Target, a DUF1330 domain-containing protein from Bradyrhizobium: MKTRYSVTLAMLAGFGLGAIAVQGLNAQATPPVYQVVEIEPSDMETYLKDYVPKAQAAIKSAGGKFLAAGGKTTTIEGEPPKPRIVIQQWDSVEKIKAYRDSAAFKELLPLRNKLAKFRSFAVEGLPQ

Starting nanobody, numbered sequentially along its chain: QVQLVESGGGLVQAGDSLRLSCAASGRTENVLWMGWFRQALGKEREFVAVIFVDIGSTYYTDSVKGRFTISRDNAKNTVYLQMNSLKPEDTAVYYCARLYESSSSSSSSGGVKYYWGQGTQVTVSS

Computed backbone of the complex, before any changes:
Amino acid sequence: MKTRYSVTLAMLAGFGLGAIAVQGLNAQATPPVYQVVEIEPSDMETYLKDYVPKAQAAIKSAGGKFLAAGGKTTTIEGEPPKPRIVIQQWDSVEKIKAYRDSAAFKELLPLRNKLAKFRSFAVEGLPQ
Amino acid sequence: QVQLVESGGGLVQAGDSLRLSCAASGRTENVLWMGWFRQALGKEREFVAVIFVDIGSTYYTDSVKGRFTISRDNAKNTVYLQMNSLKPEDTAVYYCARLYESSSSSSSSGGVKYYWGQGTQVTVSS
């Protein structure tokens, strides 16, 4: 009843351990990146109708995740924030730059510039 | 088709409160935002408040912050505007509006559908 399974199992175990070690070396965690966007809309109806749906779809498709978008702000200290604050999570600054270089963003840029003033910056999150 | 029907307007005195309602018939899915706008006699229509459905955030024009609150009831397919501490300057016709995203064809053919109600009059006397 004893079989030769031991040889096959040992070979699979050895190969499996090597594969795991190689994959571990290639899979490094990076901290998330948070983009803060300050927005001053000048024509809110057109901004909401024409810009927002296109921009939100493009940002989500590019890998941006909305954490806050136009919520009530409370000034704790210093100058008050701009009227509309958006906070997005991204995998990296490179992903943000890739979105800014995309055809989708460039197509929106004339409308974006007409309808609002923007100021934005990214900050690296803590290690996860 | 979507129809939007406002209600709750009326004549009140400065300092009073009103709650506007906007019931929508038909589709409840793929709403990007719901909002309120107003138009005073002889003026252009102006933004008042909006709620973004997917994200859940709200935004208000400066003159109503702290006095007006937008909210929704998904079960009734209704959006509300609670208006407190009303001023004569709030006198206007109030319109609700919604923006719907087109379904699977939105990327290629049209994108969005924009709907307006008929309006409800709010008059605030001094």
């Amino acid at each position: 009843m004893k079989t030769r399974y031991s040889v096959t199992l040992a070979m699979l175990a050895g190969f499996g351990l090597g594969a795991i070690a190689v994959q571990g070396l290639n899979a490094q965690a990076t901290p998330p990146v948070y983009q803060v966007v300050e927005i001053e809309p000048s024509d809110m109806e057109t901004y909401l109708k024409d810009y927002v749906p296109k921009a939100q779809a493009a940002i989500k498709s590019a890998g941006g995740k909305f954490l806050a978008a136009g919520g009530k702000t409370t000034t704790i200290e210093g100058e008050p924030p701009k009227p509309r604050i958006v906070i997005q999570q991204w995998d990296s600054v490179e992903k943000i730059k890739a979105y800014r270089d995309s055809a989708a963003f460039k197509e929106l840029l004339p409308l974006r510039n007409k309808l609002a003033k923007f100021r934005s910056f990214a900050v690296e999150g803590l290690p996860q | 088709q979507v129809q939007l029907v406002e209600s709750g307007g009326g004549l009140v005195q400065a300092g009073d409160s009103l709650r506007l309602s906007c019931a929508a018939s038909g589709r409840t899915e793929n709403v990007l935002w719901m909002g309120w706008f107003r138009q005073a006699l002889g003026k252009e229509r102006e933004f008042v408040a909006v709620i973004f459905v997917d994200i859940g955030s709200t935004y208000y024009t400066d003159s109503v912050k702290g006095r007006f609150t937008i909210s929704r009831d998904n079960a009734k397919n209704t959006v509300y505007l609670q208006m407190n501490s009303l001023k004569p300057e709030d006198t206007a016709v109030y319109y609700c509006a919604r923006l719907y995203e087109s379904s699977s064809s939105s990327s290629s053919s049209g994108g969005v559908k924009y709907y307006w109600g008929q309006g409800t009059q709010v008059t605030v006397s001094s």

Every structure and binding outcome here comes from computational prediction, not experiment.

## Round 1

Binder Trp33 touches target Leu48 and hydrogen-bonds to its backbone, Ser57 does likewise with Ala69, and Thr58 grazes Gly70 and Gly71. What do W33F, S57E and T58P do together?

Result: The modelled interface deteriorates, and the starting design remains the template. The variant cannot be placed reliably. Losing both hydrogen bonds could matter, but no mutation can be singled out.

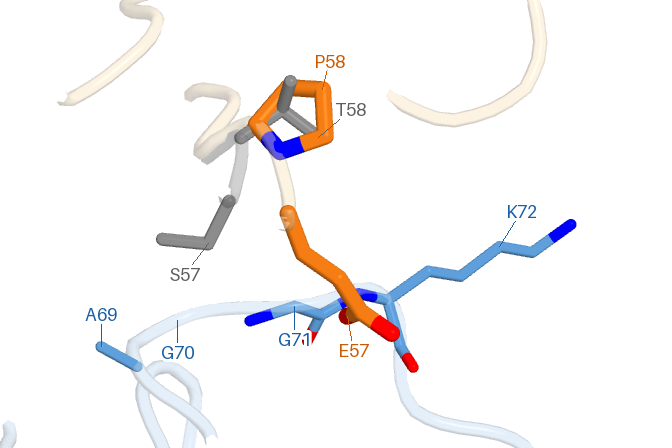
S57E and T58P overlaid on the template's pose near target Ala69 to Lys72, with old side chains gray, new ones orange and target residues blue. Dashes in these pictures mark polar contacts in a single prediction; the discussion ignores those that don't recur across predictions.

## Round 2

Can S57T alone replace the serine that bonds to target Ala69?

Result: The variant is inferior by the score and is dropped. Its placement is uncertain. Threonine keeps the hydroxyl, so its extra methyl group may crowd the target's backbone.

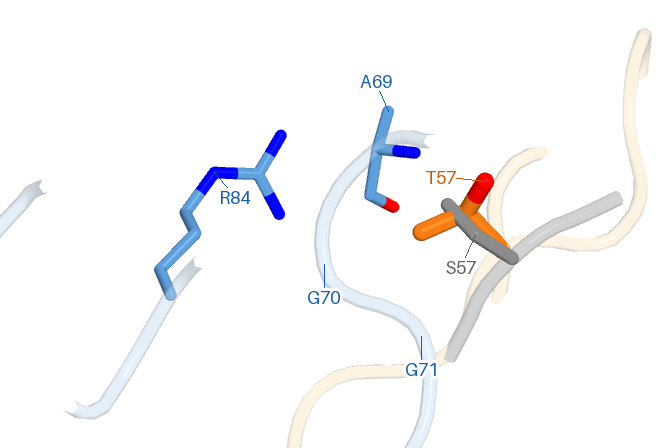
S57T overlaid on the template's pose near target Ala69, Gly70, Gly71 and Arg84.

## Round 3

Binder Leu32 touches target Pro53, Tyr59 meets Met44 and Arg84, and Val112 brushes Lys49 and Pro53. How do L32F, Y59F and V112Y fare?

Result: The modelled interface improves greatly, and this becomes the template. Phe32 spans target Val52, Pro53 and Gln56, Phe59 adds Gly70 and Pro83 to its contacts, and Tyr112 finds no consistent partner. Broader nonpolar contact plausibly helps, though the credit cannot be divided.

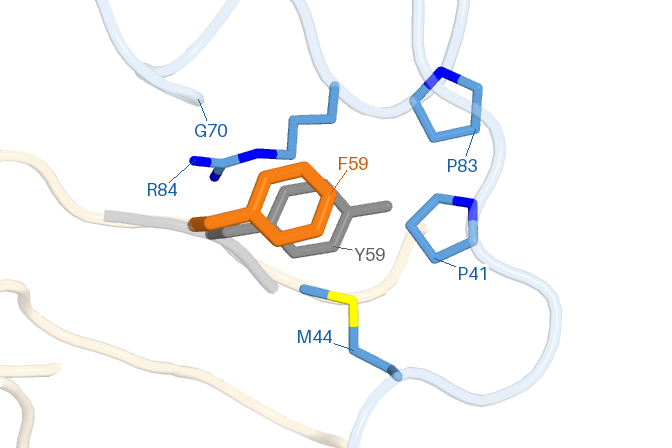
Y59F with target Pro41, Met44, Gly70, Pro83 and Arg84.

## Round 4

Binder Phe32 covers target Val52, Pro53 and Gln56, Ser57 bonds to Ala69, and Thr58 skims Gly70 to Lys72. What follows from F32I, S57F and T58H?

Result: The variant is far inferior by the score, with no dependable placement, and the template stands. Crowding at 57 would fit round 2, but losing the ring at 32 may also count.

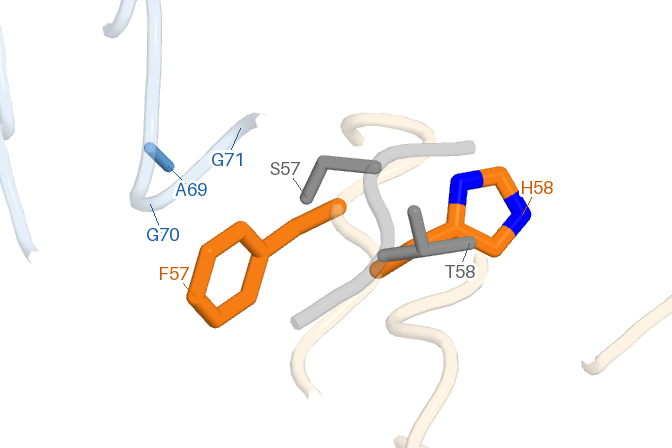
S57F and T58H with target Ala69, Gly70 and Gly71.

## Round 5

Binder Phe32 lies on the target's helix around Pro53, Trp33 bonds to Leu48, and Tyr112 has no regular partner. What about F32L, W33F and Y112S?

Result: The modelled interface deteriorates, so none is kept. Leu32 reaches only target Pro53, Phe33 touches Leu48 without the hydrogen bond, and Ser112 grazes Lys49. Reduced coverage of the helix is a possible cause, despite some new contacts elsewhere.

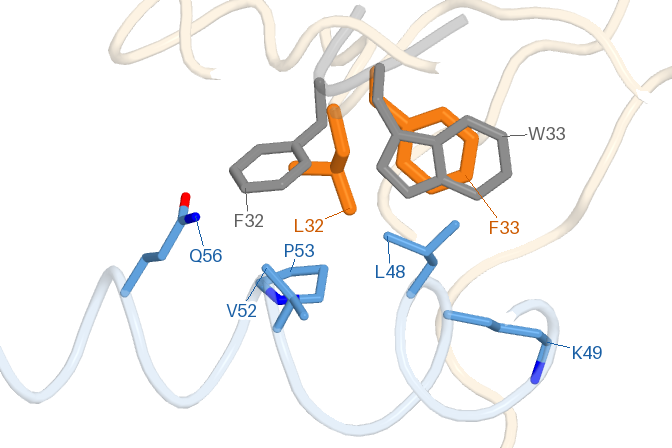
F32L and W33F with target Leu48, Lys49, Val52, Pro53 and Gln56.

## Round 6

Binder Ile55 brushes target Gln56 and Ala69, Ser57 bonds to Ala69, and Tyr114 bonds to Glu45 while resting against it and Lys49. How do I55L, S57V and Y114W compare?

Result: The modelled interface deteriorates sharply, and the template is retained. No trustworthy arrangement emerges. Valine branches like threonine and may crowd position 57, while tryptophan lacks tyrosine's hydroxyl, but these effects are not separated.

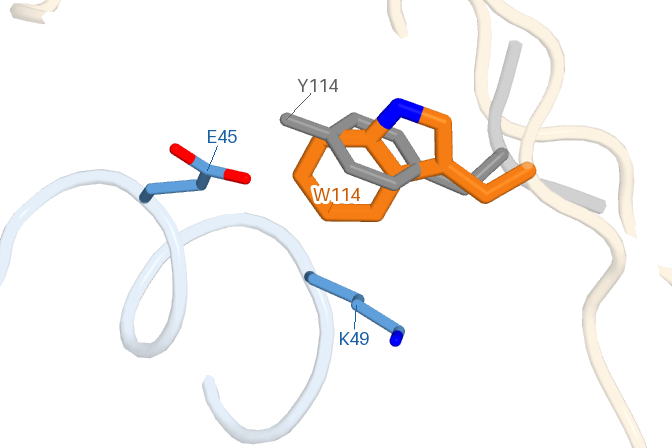
Y114W with target Glu45 and Lys49.

## Round 7

Binder Tyr112, in CDR3, has no lasting target contact. Does Y112E matter?

Result: The variant is inferior by the score and is set aside. Glu112 finds no partner either. Elsewhere, binder Phe52 loses target Arg84 and binder Lys65 bonds to the backbone of Pro83. These contacts do not clearly explain the decline.

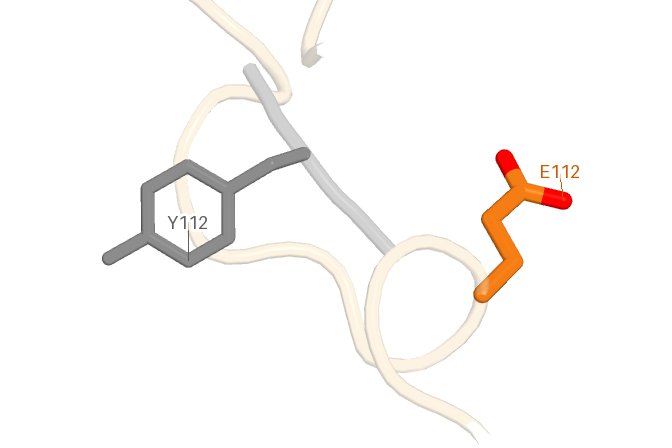
Y112E, with the old binder overlaid on the new pose and no target residue close enough to draw.

## Round 8

Binder Trp33 bonds to target Leu48, Thr58 skims Gly70 to Lys72, and Phe59 touches Met44, Gly70, Pro83 and Arg84. What do W33F, T58S and F59P bring?

Result: The modelled interface improves, making this the template. Phe33 keeps target Leu48 without the hydrogen bond, Ser58 remains peripheral, and Pro59 touches only Gly70. Binder Ile55, Ser57 and Tyr60 gain contact with Phe66, Ala69 and Lys72 respectively, while some other contacts fade. CDR2 may sit better against the target's strands and loop, though no mutation is isolated.

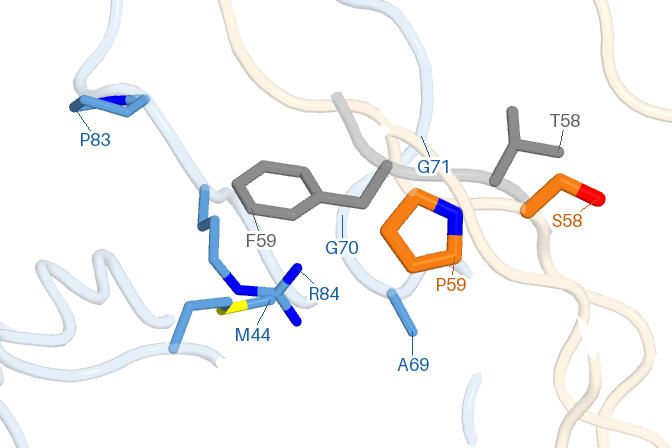
F59P and T58S with target Met44, Ala69, Gly70, Gly71, Pro83 and Arg84.

## Round 9

Binder Phe32 covers target Val52, Pro53 and Gln56, Leu99 touches Lys49, and Tyr114 holds Glu45 and Lys49. What happens with F32L, L99F and Y114K?

Result: By the score the variant is far inferior, and it is discarded. Its position is unresolved. All three mutations alter contacts with the target's helical face, and a lysine at 114 might also repel Lys49.

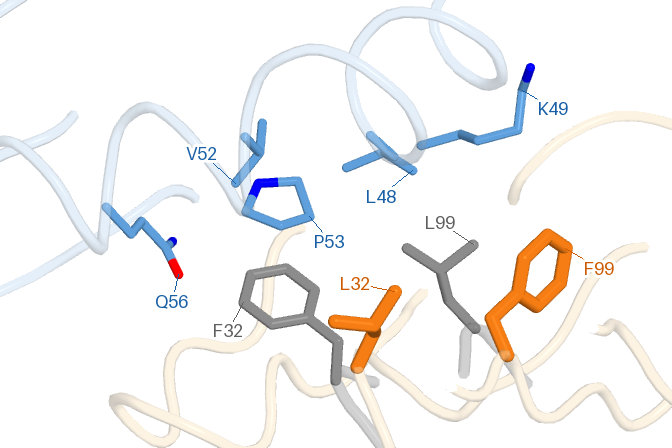
F32L and L99F with target Leu48, Lys49, Val52, Pro53 and Gln56.

## Round 10

Binder Phe52 rests on target Leu48 and Val52, Pro59 on Gly70, and Tyr112 now on Pro53. How do F52M, P59Y and Y112K perform?

Result: The modelled interface deteriorates greatly, leaving the template in place. The binder shifts: Met52 trades target Leu48 for Pro53, Tyr59 bonds to Gln56 and Arg84, and Lys112 touches Lys49 near the like-charged Lys54. Binder Arg45 loses its salt bridge to Glu45, and Phe32 loses Val52 and Gln56. These losses and the repulsion probably outweigh the new bonds.

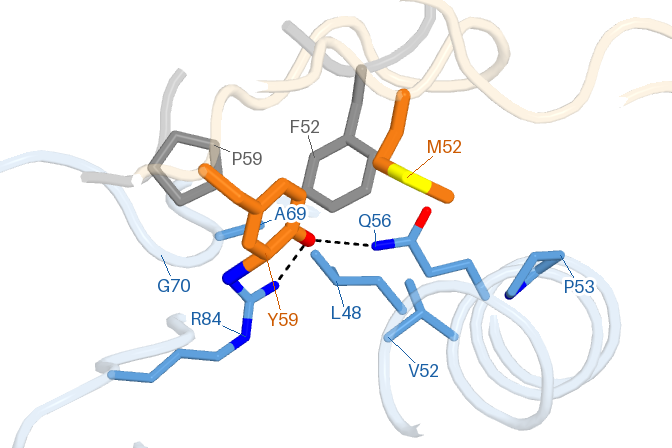
P59Y and F52M with target Leu48, Val52, Pro53, Gln56, Ala69, Gly70 and Arg84.

## Round 11

Binder Phe52 meets target Leu48 and Val52, Ile55 meets Phe66, and Pro59 meets Gly70. What is the effect of F52L, I55V and P59S?

Result: The variant is far inferior by the score and is not adopted. Val55 keeps target Phe66 and Ser59 bonds to the backbone of Gly70, but Leu52 makes only glancing contacts and binder Tyr60 loses Lys72. Poorer filling of the hydrophobic patch is a plausible contributor.

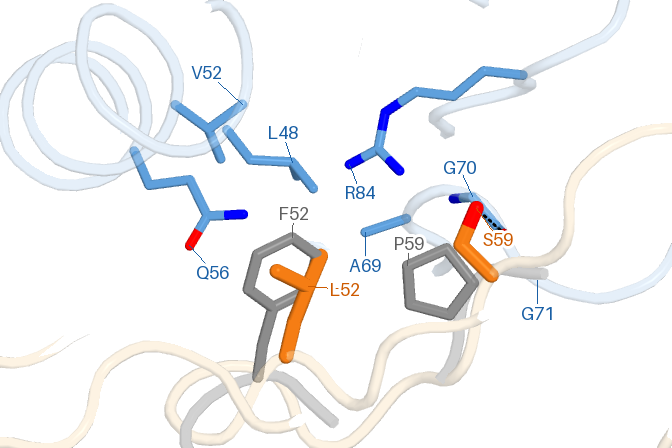
F52L and P59S with target Leu48, Val52, Gln56, Ala69, Gly70, Gly71 and Arg84.

## Round 12

Binder Ser58 grazes target Gly70 and Gly71, Pro59 touches Gly70, and Tyr112 touches Pro53. Where do S58P, P59Y and Y112G lead?

Result: The modelled interface deteriorates markedly, and the template stays. Tyr59 adds target Met44, Leu48 and a bond to Arg84, but Pro58 only brushes Ala69 and Gly112 has no stable contact. Binder Ser57 also loses its close fit against Ala69, and Tyr60 loses Lys72, suggesting a disturbed CDR2.

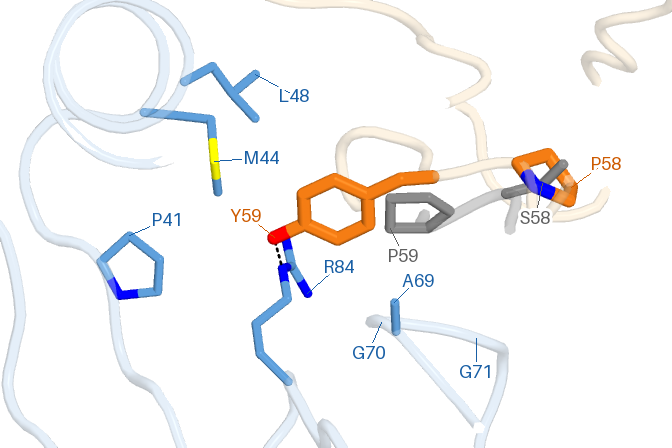
P59Y and S58P with target Pro41, Met44, Leu48, Ala69, Gly70, Gly71 and Arg84.

## Round 13

Binder Phe32 spans target Val52, Pro53 and Gln56. What does F32L do alone?

Result: The variant is far inferior by the score, so Phe32 stays. No reliable placement is found. Leucine reached only Pro53 in earlier designs, so the ring's wider coverage probably matters.

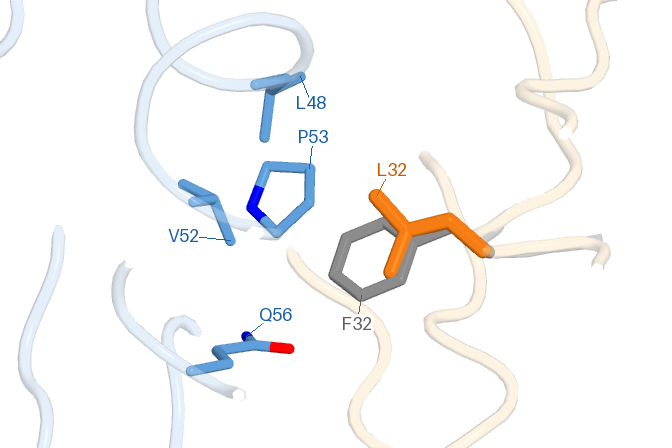
F32L with target Leu48, Val52, Pro53 and Gln56.

## Round 14

Binder Pro59 touches only target Gly70. How does P59Y fare alone?

Result: The modelled interface deteriorates, and proline is retained. Tyr59 touches target Met44, Gly70, Pro83 and Arg84, yet binder Tyr60 loses Lys72. Proline's constrained backbone may position its neighbours in a way that outweighs the extra contact.

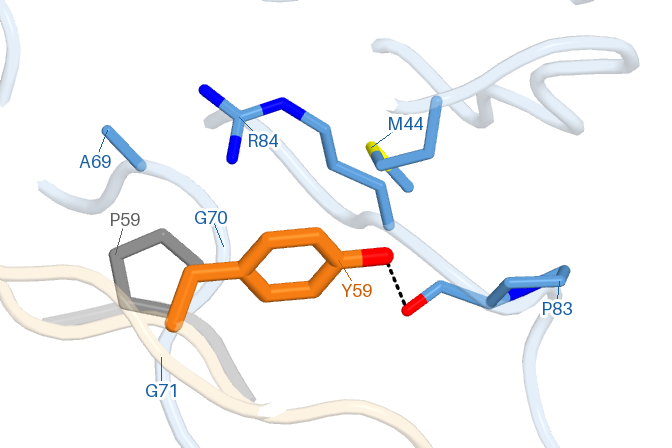
P59Y with target Met44, Ala69, Gly70, Gly71, Pro83 and Arg84.

## Round 15

Binder Ser57 lies against target Ala69 and bonds to its backbone. What comes of S57G?

Result: The variant is superior by the score and becomes the template. Gly57 has no persistent contact, but binder Phe52 now reaches target Ala69, and Tyr60 forms a backbone hydrogen bond to Arg84. Removing the side chain likely lets CDR2 settle closer, consistent with the setbacks whenever this residue grew.

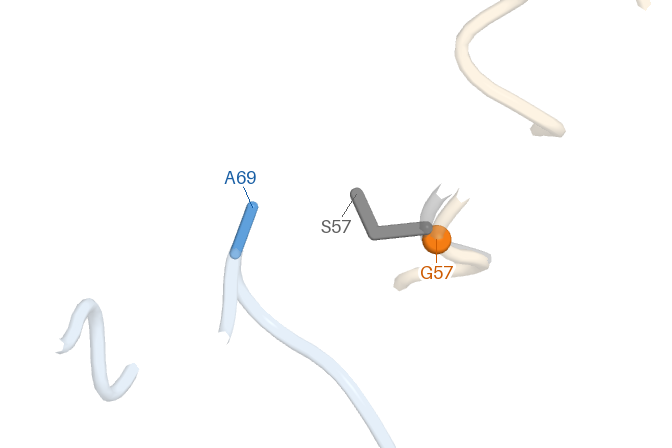
S57G with target Ala69.

## Round 16

Binder Leu99, in CDR3, rests against target Lys49. What does L99V change?

Result: The modelled interface deteriorates steeply, so Leu99 stays. The binder's placement becomes doubtful. Valine may be too short to reach the lysine's nonpolar stem, or its branching may reshape the loop.

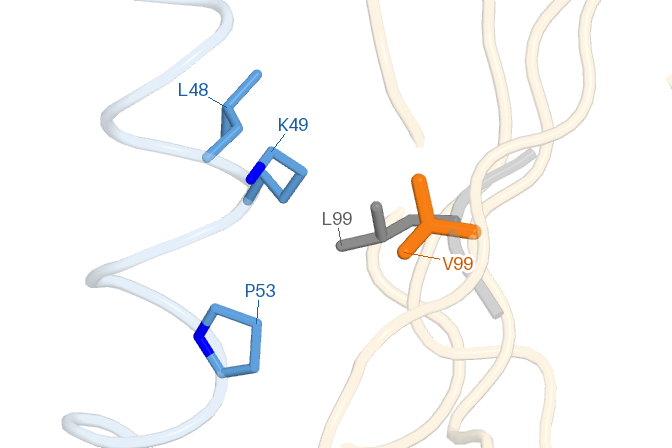
L99V overlaid on the template's pose near target Leu48, Lys49 and Pro53.

## What this target wants

The best design comes from round 15 and carries L32F, W33F, S57G, T58S, Y59P and V112Y. It is far superior to the start by the score, with a confidently predicted interface.

Final sequence: QVQLVESGGGLVQAGDSLRLSCAASGRTENVFFMGWFRQALGKEREFVAVIFVDIGGSPYTDSVKGRFTISRDNAKNTVYLQMNSLKPEDTAVYYCARLYESSSSSSSSGGYKYYWGQGTQVTVSS

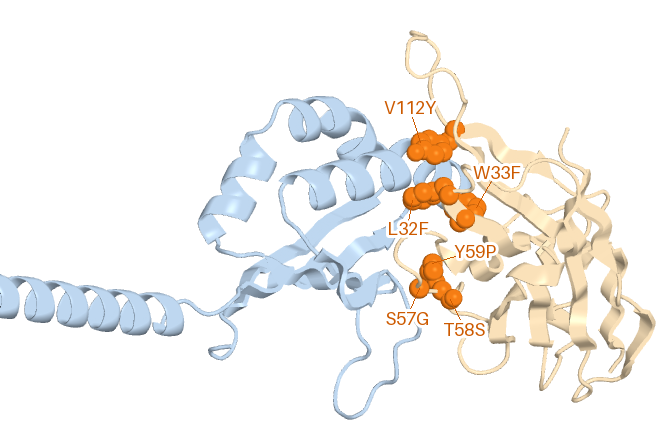
The final complex, with the target pale blue, the binder pale orange and side chains that differ from the start as orange spheres.

The predictions favor aromatic cover for the target's helical face: binder Phe32 over Val52, Pro53 and Gln56, with Phe33, Phe47 and Phe52 around Leu48. They also favor leucine at 99 against target Lys49 and tyrosine at 112 near Pro53. Beside the target's strands and loop, they favor a compact CDR2, with Gly57 leaving room near Ala69 and Pro59 against Gly70.

The final model also has salt bridges from binder Arg45, Asp54 and Asp62 to target Glu45, Lys60 and Arg84 respectively. Binder Phe37, Tyr114 and Trp116 surround Glu45, and Ile55 meets Phe66. None of these binder residues was varied alone.

Single mutations argue against leucine at 32, threonine at 57, tyrosine at 59, valine at 99 and glutamate at 112. Combined mutations suggest, less firmly, avoiding other large residues at 57, nonaromatic ones at 52 and positive charge beside the target's lysines. Overall, the predictions favor a good fit of the whole loop over extra contacts from any one side chain.